# Designing a minibinder for a Pseudomonas cache domain-containing protein

Target sequence: MAYWNRGSGLPQRECLVGYETDDWYQLPKRKARDVFMEPYDYPIAGRTVLMTSFMTPMYLGSQFLGILGADYTLAQLQERLAQHRPFGHGHFALLSNQATYVTHPDAGRLGSQASELSNELRQAIRDGKPLCQRQRDGQVQLLQPIFVGNCNAPWALLMQLPPRQG

Starting binder: MKKSILDGIIFKGFPNKNPKIQDILYELALKTSYAANGLDDGFDRDEAIKEAAKKLKKYTGLDEDDLVKVLKEALKKLDKATETLEKIV

Modelled complex:
């Protein structure tokens, strides 16, 4: 396996052991589908790094050949998303299918369950459905599903917006 | 300065644990990762895939053109996944 460690600026070769039983290998193999992984911890150069991965199974006809994947660190995804402020005052949070924060304005929330969100919002994420909710103070939550490839466990982008005038 | 969100490429192929197969896949993933981060101006991905498929044929017995097609399709899906996330973030 090749792995690029941005912290060191150097790519590093990692040996894979016991991977045949891991979910990132078995899930796309069993489902014959592309998979976005729930956020997970991975040790890189003695540090624990939160990341996610897109995994695609490779077939020749019906013969399974293996998995090819792309890795993304949550810190880098958050760094990029944090540059965007909807209407100048709102903010974004990216959520996995199981409502785990992939990004959040509070870095301490990365990789944590979004347990403060309503059951309706969490269900909408799992179902890949948009949802708009108005809070008591007039703030608006806008949830938009995110679909990649033929993955059937969508993520969602949550926008927290200030009250709209009029 | 805009950086790619891609932090690495994982290739976990072929139930056969032959170390030569893993070396070939590692080199393809490494070169692809370098190029995606702007660290290899001269990288030709189609040529790298062809070279990897040629080497893999020797150890897998699979048809070279079939291997090229499979590797191209998989890498294209990774490109699309990365592109989708980059448009969001």
């Amino acid at each position: 396996m090749a792995y690029w460690n941005r912290g060191s600026g150097l790519p590093q070769r990692e040996c894979l052991v016991g991977y045949e039983t891991d979910d990132w290998y078995q899930l796309p193999k069993r489902k014959a589908r592309d998979v976005f992984m729930e956020p997970y911890d991975y040790p890189i150069a003695g540090r624990t790094v939160l990341m996610t991965s897109f995994m695609t199974p490779m077939y020749l006809g019906s013969q399974f050949l293996g998995i090819l994947g792309a890795d993304y660190t949550l810190a880098q995804l958050q760094e990029r998303l944090a540059q965007h402020r909807p209407f100048g005052h709102g903010h974004f949070a990216l959520l996995s299918n199981q409502a785990t924060y992939v990004t959040h304005p509070d870095a301490g929330r990365l990789g944590s369950q979004a347990s403060e969100l309503s059951n309706e919002l969490r269900q909408a994420i799992r179902d890949g459905k948009p949802l708009c909710q108005r809070q008591r103070d007039g703030q608006v939550q806008l949830l938009q599903p995110i679909f990649v490839g033929n993955c059937n466990a969508p993520w969602a982008l949550l926008m927290q917006l200030p009250p709209r005038q009029g | 300065m805009k950086k790619s969100i891609l932090d690495g490429i994982i290739f976990k192929g072929f139930p056969n644990k032959n170390p030569k197969i893993q070396d070939i896949l590692y080199e393809l993933a490494l070169k692809t990762s370098y190029a995606a981060n702007g660290l290899d101006d001269g990288f030709d991905r189609d040529e790298a895939i062809k070279e990897a498929a040629k080497k893999l044929k020797k150890y897998t017995g699979l048809d070279e053109d079939d291997l090229v097609k499979v590797l191209k399709e998989a890498l294209k899906k990774l490109d699309k996944a990365t592109e989708t996330l980059e448009k969001i973030v």

All structures and effects on binding are computed estimates, untested by experiment.

## The binder's C-terminal helix and strand

Q: Before I order Asp23Trp+Lys77Leu+Ala81Leu+Val89His, does it hurt binding?

A: Yes, predicted binding suffers. The binder's helical Asp23 and Lys77 lose their salt bridges to target Arg13 and Asp34, and His89 drops Val89's packing on target Leu77 and Arg80. Leu81 reaches more of the target's aromatic surface, but the pose shifts. The starting design remains the incumbent.

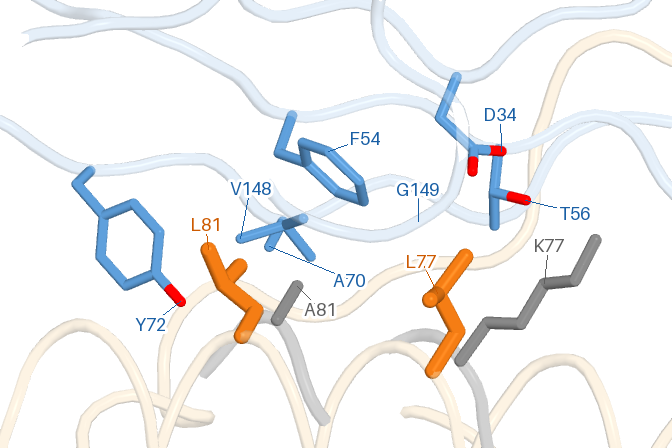
Lys77Leu+Ala81Leu near target Asp34, Phe54 and Tyr72, with old side chains gray, new ones orange and target residues blue. Dashes in these pictures mark polar contacts in a single prediction; the text counts only contacts that most of the models share.

Q: Does Lys12His+Asp23Ala+Val70Trp+Leu78Phe impair binding?

A: Yes, in the model. On the binder's strand, His12 keeps backbone pairing with target Ile67 but loses Leu16 and Tyr19, which the longer lysine reached. Ala23 cannot form a salt bridge. Trp70 and Phe78 add helix contacts, yet the set is dropped.

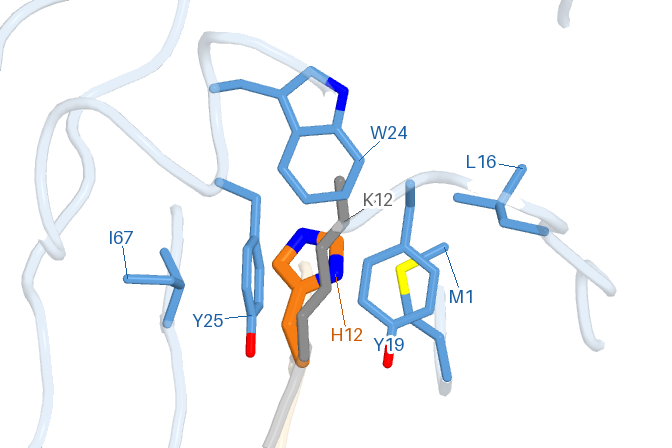
Lys12His near target Leu16, Tyr19 and Trp24.

Q: How does Val89Ile affect the favorability of binding?

A: It is predicted to stay about the same. Either branched hydrophobe at the binder's tip packs against target Leu77, Arg80 and Leu81. The incumbent keeps valine.

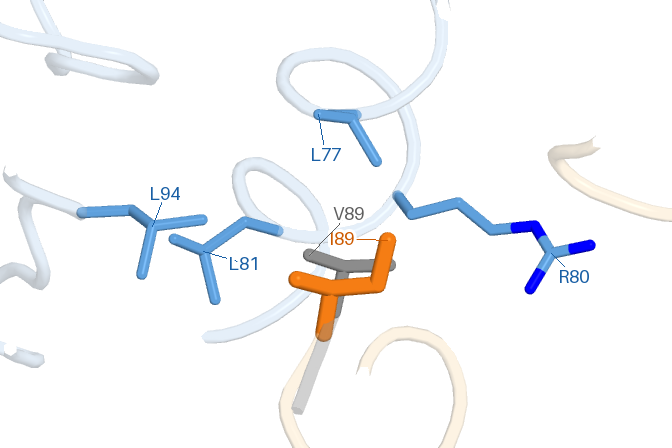
Val89Ile near target Leu77, Arg80 and Leu81.

Q: Would Ile10Phe+Val70Phe+Leu75Phe+Lys77Tyr be preferred over the incumbent?

A: No, the incumbent is expected to bind better. Binder Phe10 touches more of the target, but Phe70 leaves target Met58 and Leu65 for Tyr59 and Leu60, while Tyr77 loses target Asp34 and Phe54. So much aromatic bulk may fit poorly.

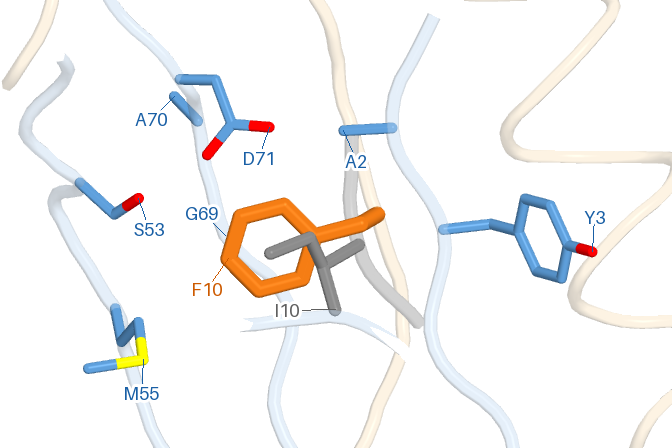
Ile10Phe near target Tyr3, Met55 and Asp71.

Q: Should I prioritize Ile9Thr+Leu71Ser+Lys77Phe+Ile88Ala?

A: No, predicted binding falls, so the incumbent stays. Binder positions 9 and 71 had little contact to lose. Phe77 packs broadly but forms no salt bridge, and the short Ala88 misses target Leu157. The pose moves, and binder Asp7 loses backbone pairing with target Asp71.

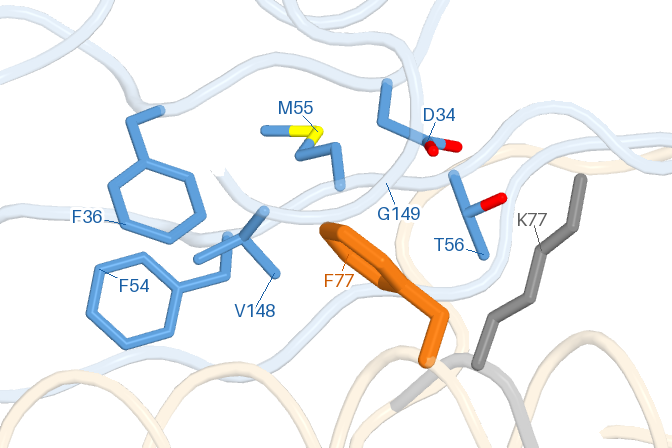
Lys77Phe near target Asp34, Phe36 and Phe54.

## The binder's helices and interface margins

Q: Before I order Leu39Val, does it hurt binding?

A: No, it is essentially neutral in the model. Neither side chain makes lasting target contact from this binder loop, and leucine stays.

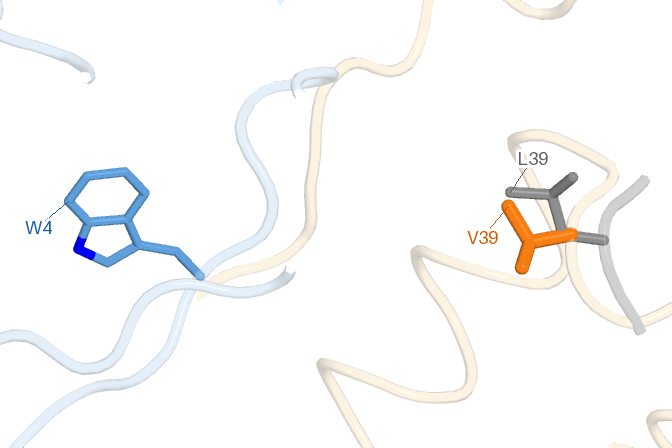
Leu39Val near target Trp4.

Q: Does Gly13Thr+Tyr26Trp+Leu75Ile+Leu78Gly impair binding?

A: No, predicted binding is intact, and the incumbent stands. Binder Thr13 stays peripheral, Trp26 keeps target Arg13 but loses Met1 and Ala2, and Ile75 still meets target Leu68. Gly78 gives up packing on target Leu68 and Ala70. New backbone pairing with target Ala2 and Trp4 may compensate.

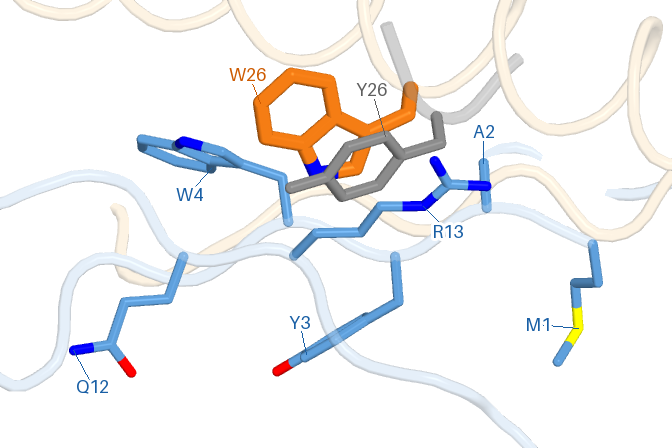
Tyr26Trp near target Met1, Ala2 and Arg13.

Q: How does Leu6Ile+Ile10Val+Leu78Phe+Glu86Ile affect the favorability of binding?

A: It goes down in the model, and the set is discarded. Binder Ile6 loses a backbone hydrogen bond to target Arg6 and packing on Ala70. Val10 keeps its strand pairing, Phe78 loses target Leu68, and position 86 had little contact anyway. No single swap can be blamed.

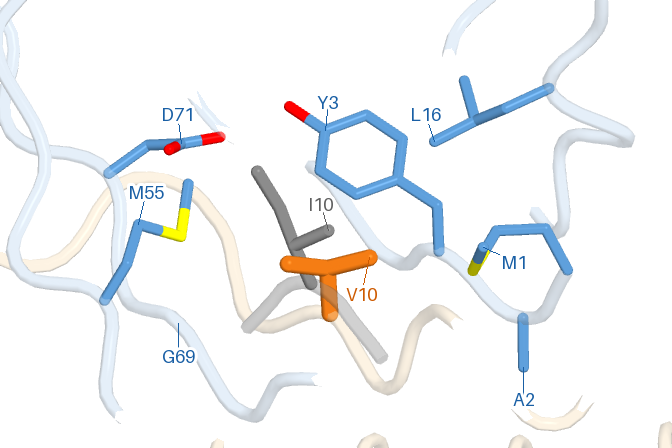
Ile10Val near target Met1, Tyr3 and Gly69.

Q: Would Leu71Gly be preferred over the incumbent?

A: No, neither is predicted to bind better, so leucine stays. This helical side chain only grazes target Met58, which probably makes it dispensable.

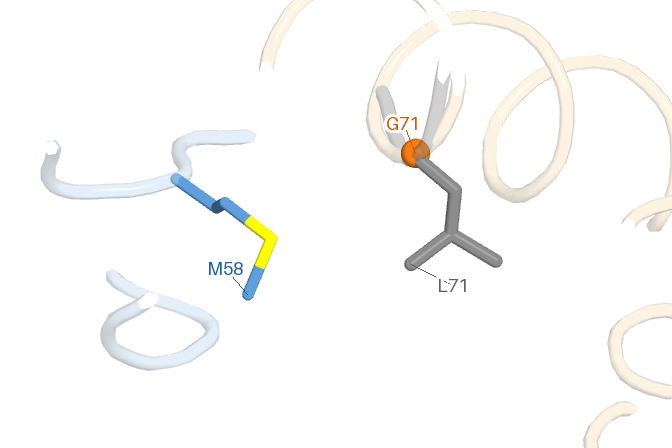
Leu71Gly near target Met58.

Q: Should I prioritize Lys77Asn?

A: There is no particular reason to: predicted binding is unchanged. Binder Asn77 loses the salt bridge to target Asp34, but retains packing on Phe54 and Thr56 and hydrogen-bonds to Thr56. The charge thus appears replaceable, though the incumbent keeps lysine.

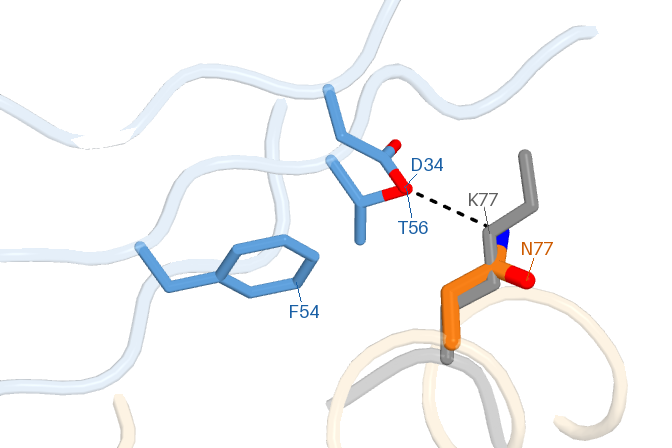
Lys77Asn near target Asp34, Phe54 and Thr56.

## The binder's strand, loops and flanking helices

Q: Before I order Gly8Pro, does it hurt binding?

A: No, it is predicted to be about neutral, and glycine stays. Proline lacks an amide hydrogen, and this strand position loses its pairing with target Asp71. New pairing between binder Gly13 and target Ile67 may offset that.

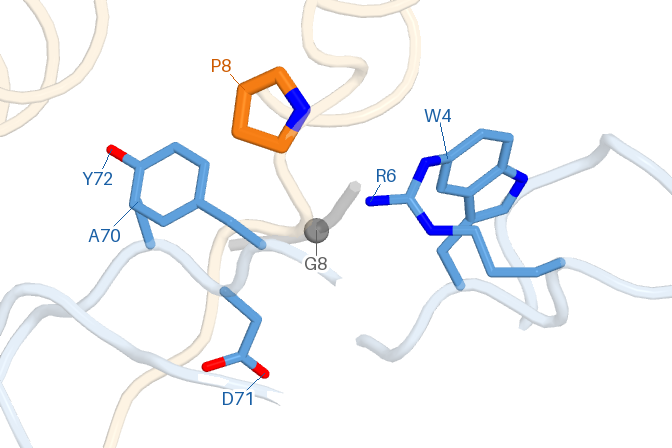
Gly8Pro near target Ala70, Asp71 and Tyr72.

Q: Does Lys2Tyr+Gly8Glu+Ile10Pro+Phe11Met impair binding?

A: No, modeled binding holds, and the incumbent remains. Binder Tyr2 removes a positive charge near target Arg80. However, the strand loses pairing with target Asp71 and Gly69 and packing on Met58 and Leu68, and the pose shifts. The contacts do not readily explain the tie.

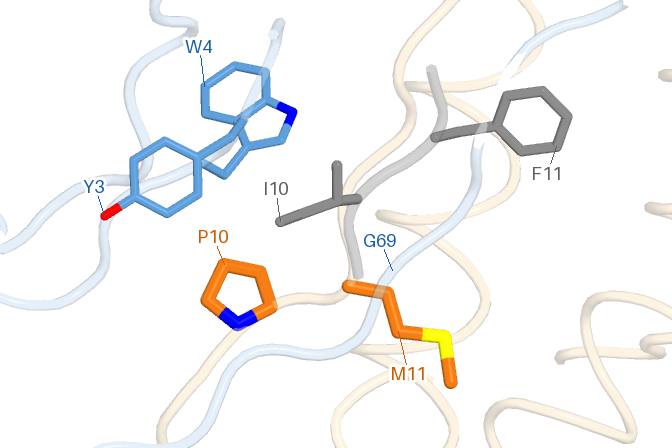
Ile10Pro+Phe11Met near target Tyr3, Trp4 and Gly69, with the old binder laid onto the new pose.

Q: How does Leu62Val affect the favorability of binding?

A: It is essentially unaffected in the model. The shorter loop residue loses target Leu65 and only brushes Leu60, suggesting a minor contact. Leucine is retained.

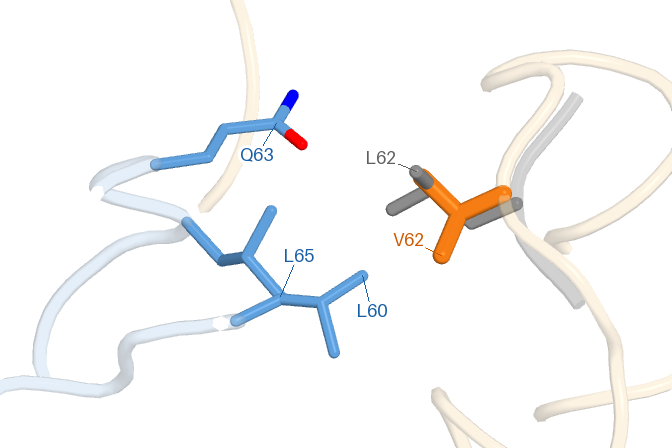
Leu62Val near target Leu60, Gln63 and Leu65.

Q: Would Asp23Asn be preferred over the incumbent?

A: No, they are expected to bind alike, so aspartate stays. The neutral amide loses the salt bridge to target Arg13. That loss alone therefore seems unlikely to explain the first two steps.

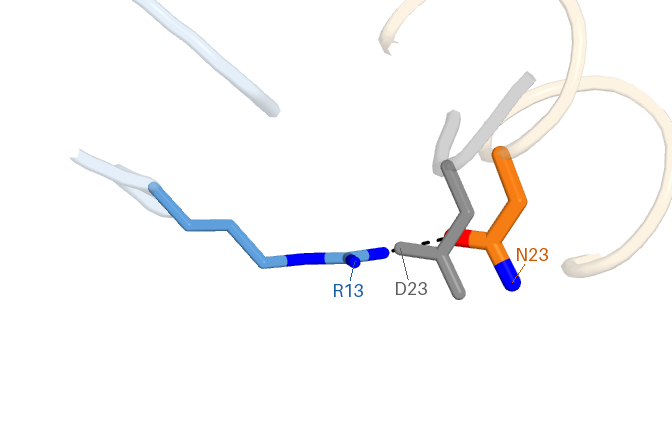
Asp23Asn near target Arg13.

Q: Should I prioritize Phe14His?

A: Yes, predicted binding rises, and this becomes the incumbent. Just beyond the strand, binder Phe14 packed and backbone-paired with target Leu65, whereas His14 packs on target Phe64. Binder Phe11 and Lys12 also gain target Gly66 and Tyr25. The smaller, more polar ring may let the strand settle differently.

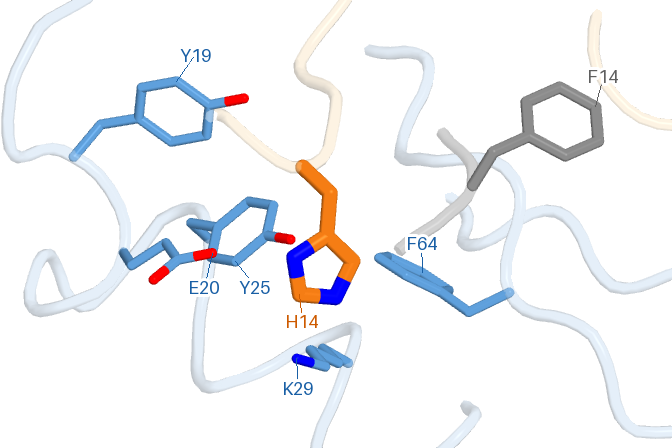
Phe14His near target Tyr19, Tyr25 and Phe64, with the old binder laid onto the new pose.

Q: Before I order Phe11Ile+Leu25Phe+Val70Leu+Leu78Ser on top of His14, does it hurt binding?

A: No, it is predicted to help, and all these swaps join the incumbent. Binder Ile11 keeps target Leu68 but leaves Met58, which Phe25 now reaches from the first helix. Leu70 preserves packing on target Met58 and Leu60. Ser78 retains only target Phe54, while binder Ile9 gains Ala70, which Leu78 had touched. Redistributing bulk may improve the fit, but no swap earns individual credit.

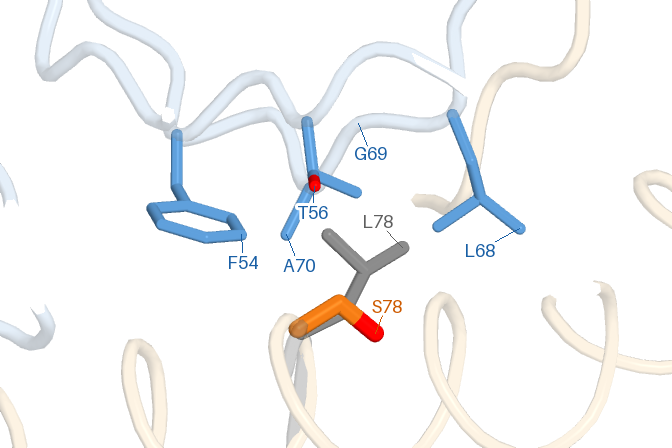
Leu78Ser near target Phe54, Leu68 and Ala70.

Q: Does Leu6Phe+His14Leu+Leu70Gly+Lys77Arg impair binding?

A: Yes, predicted binding falls sharply, and the set is rejected. Binder Phe6 trades target Arg6 and Ala70 for Tyr72 and Leu77. His14 makes only glancing contacts in this incumbent, whereas Leu14 packs on target Tyr19 and Trp24 and pairs with Ile67. Gly70 loses packing on target Met58 and Leu60, while Arg77 keeps the salt bridge. The pose shifts, perhaps because the strand is displaced and the helix loses a hydrophobic support.

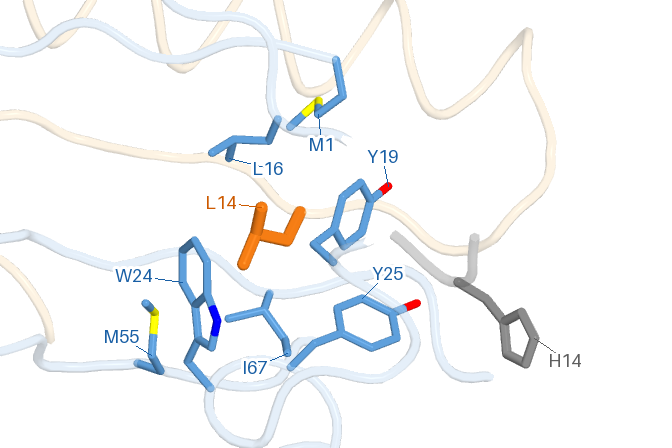
His14Leu near target Tyr19, Trp24 and Ile67, with the old binder laid onto the new pose.

## The interface as a whole

The best design carries Phe11Ile+Phe14His+Leu25Phe+Val70Leu+Leu78Ser. It is predicted to bind far better than the start, with a confidently modeled interface.

Final binder: MKKSILDGIIIKGHPNKNPKIQDIFYELALKTSYAANGLDDGFDRDEAIKEAAKKLKKYTGLDEDDLVKLLKEALKKSDKATETLEKIV

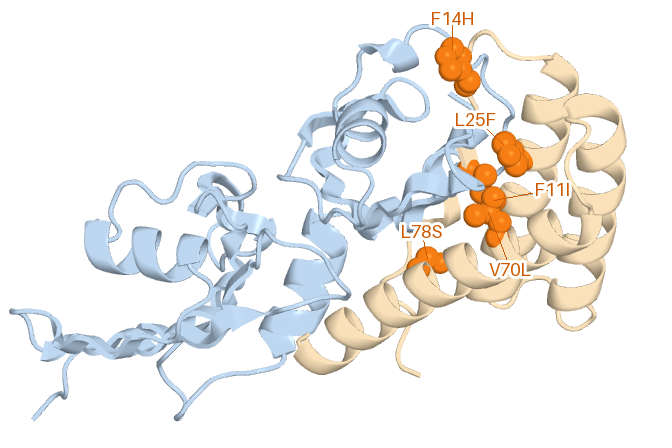
The final complex, with the target pale blue, the binder pale orange and changed side chains as orange spheres.

The predictions favor a binder strand whose positions 7, 8, 10 and 12 pair with target Asp71, Gly69 and Ile67, although some lost pairing is tolerated. Aliphatic residues suit binder positions 6, 10 and 11, and a long lysine at 12 reaches target Tyr19 and Trp24. Histidine is favored over phenylalanine at 14, the only gain traced to a single swap.

They also favor hydrophobic cover for target Met58, Leu60 and Leu68, supplied by binder Phe25, Leu70, Ala74 and Leu75, together with a small residue at 78. Further along the helix, binder Leu85 meets target Phe36 and Tyr72, Ile88 meets Ile146 and Leu157, and valine or isoleucine serves at 89. Binder position 77 accepts lysine or asparagine, and the salt bridge from 23 appears optional.

The choices to avoid are large hydrophobes at binder position 77, aromatics at 70 or 78, glycine at 70, and replacing Leu6. Each appears only in combinations with weaker predicted binding, so its individual cost is uncertain.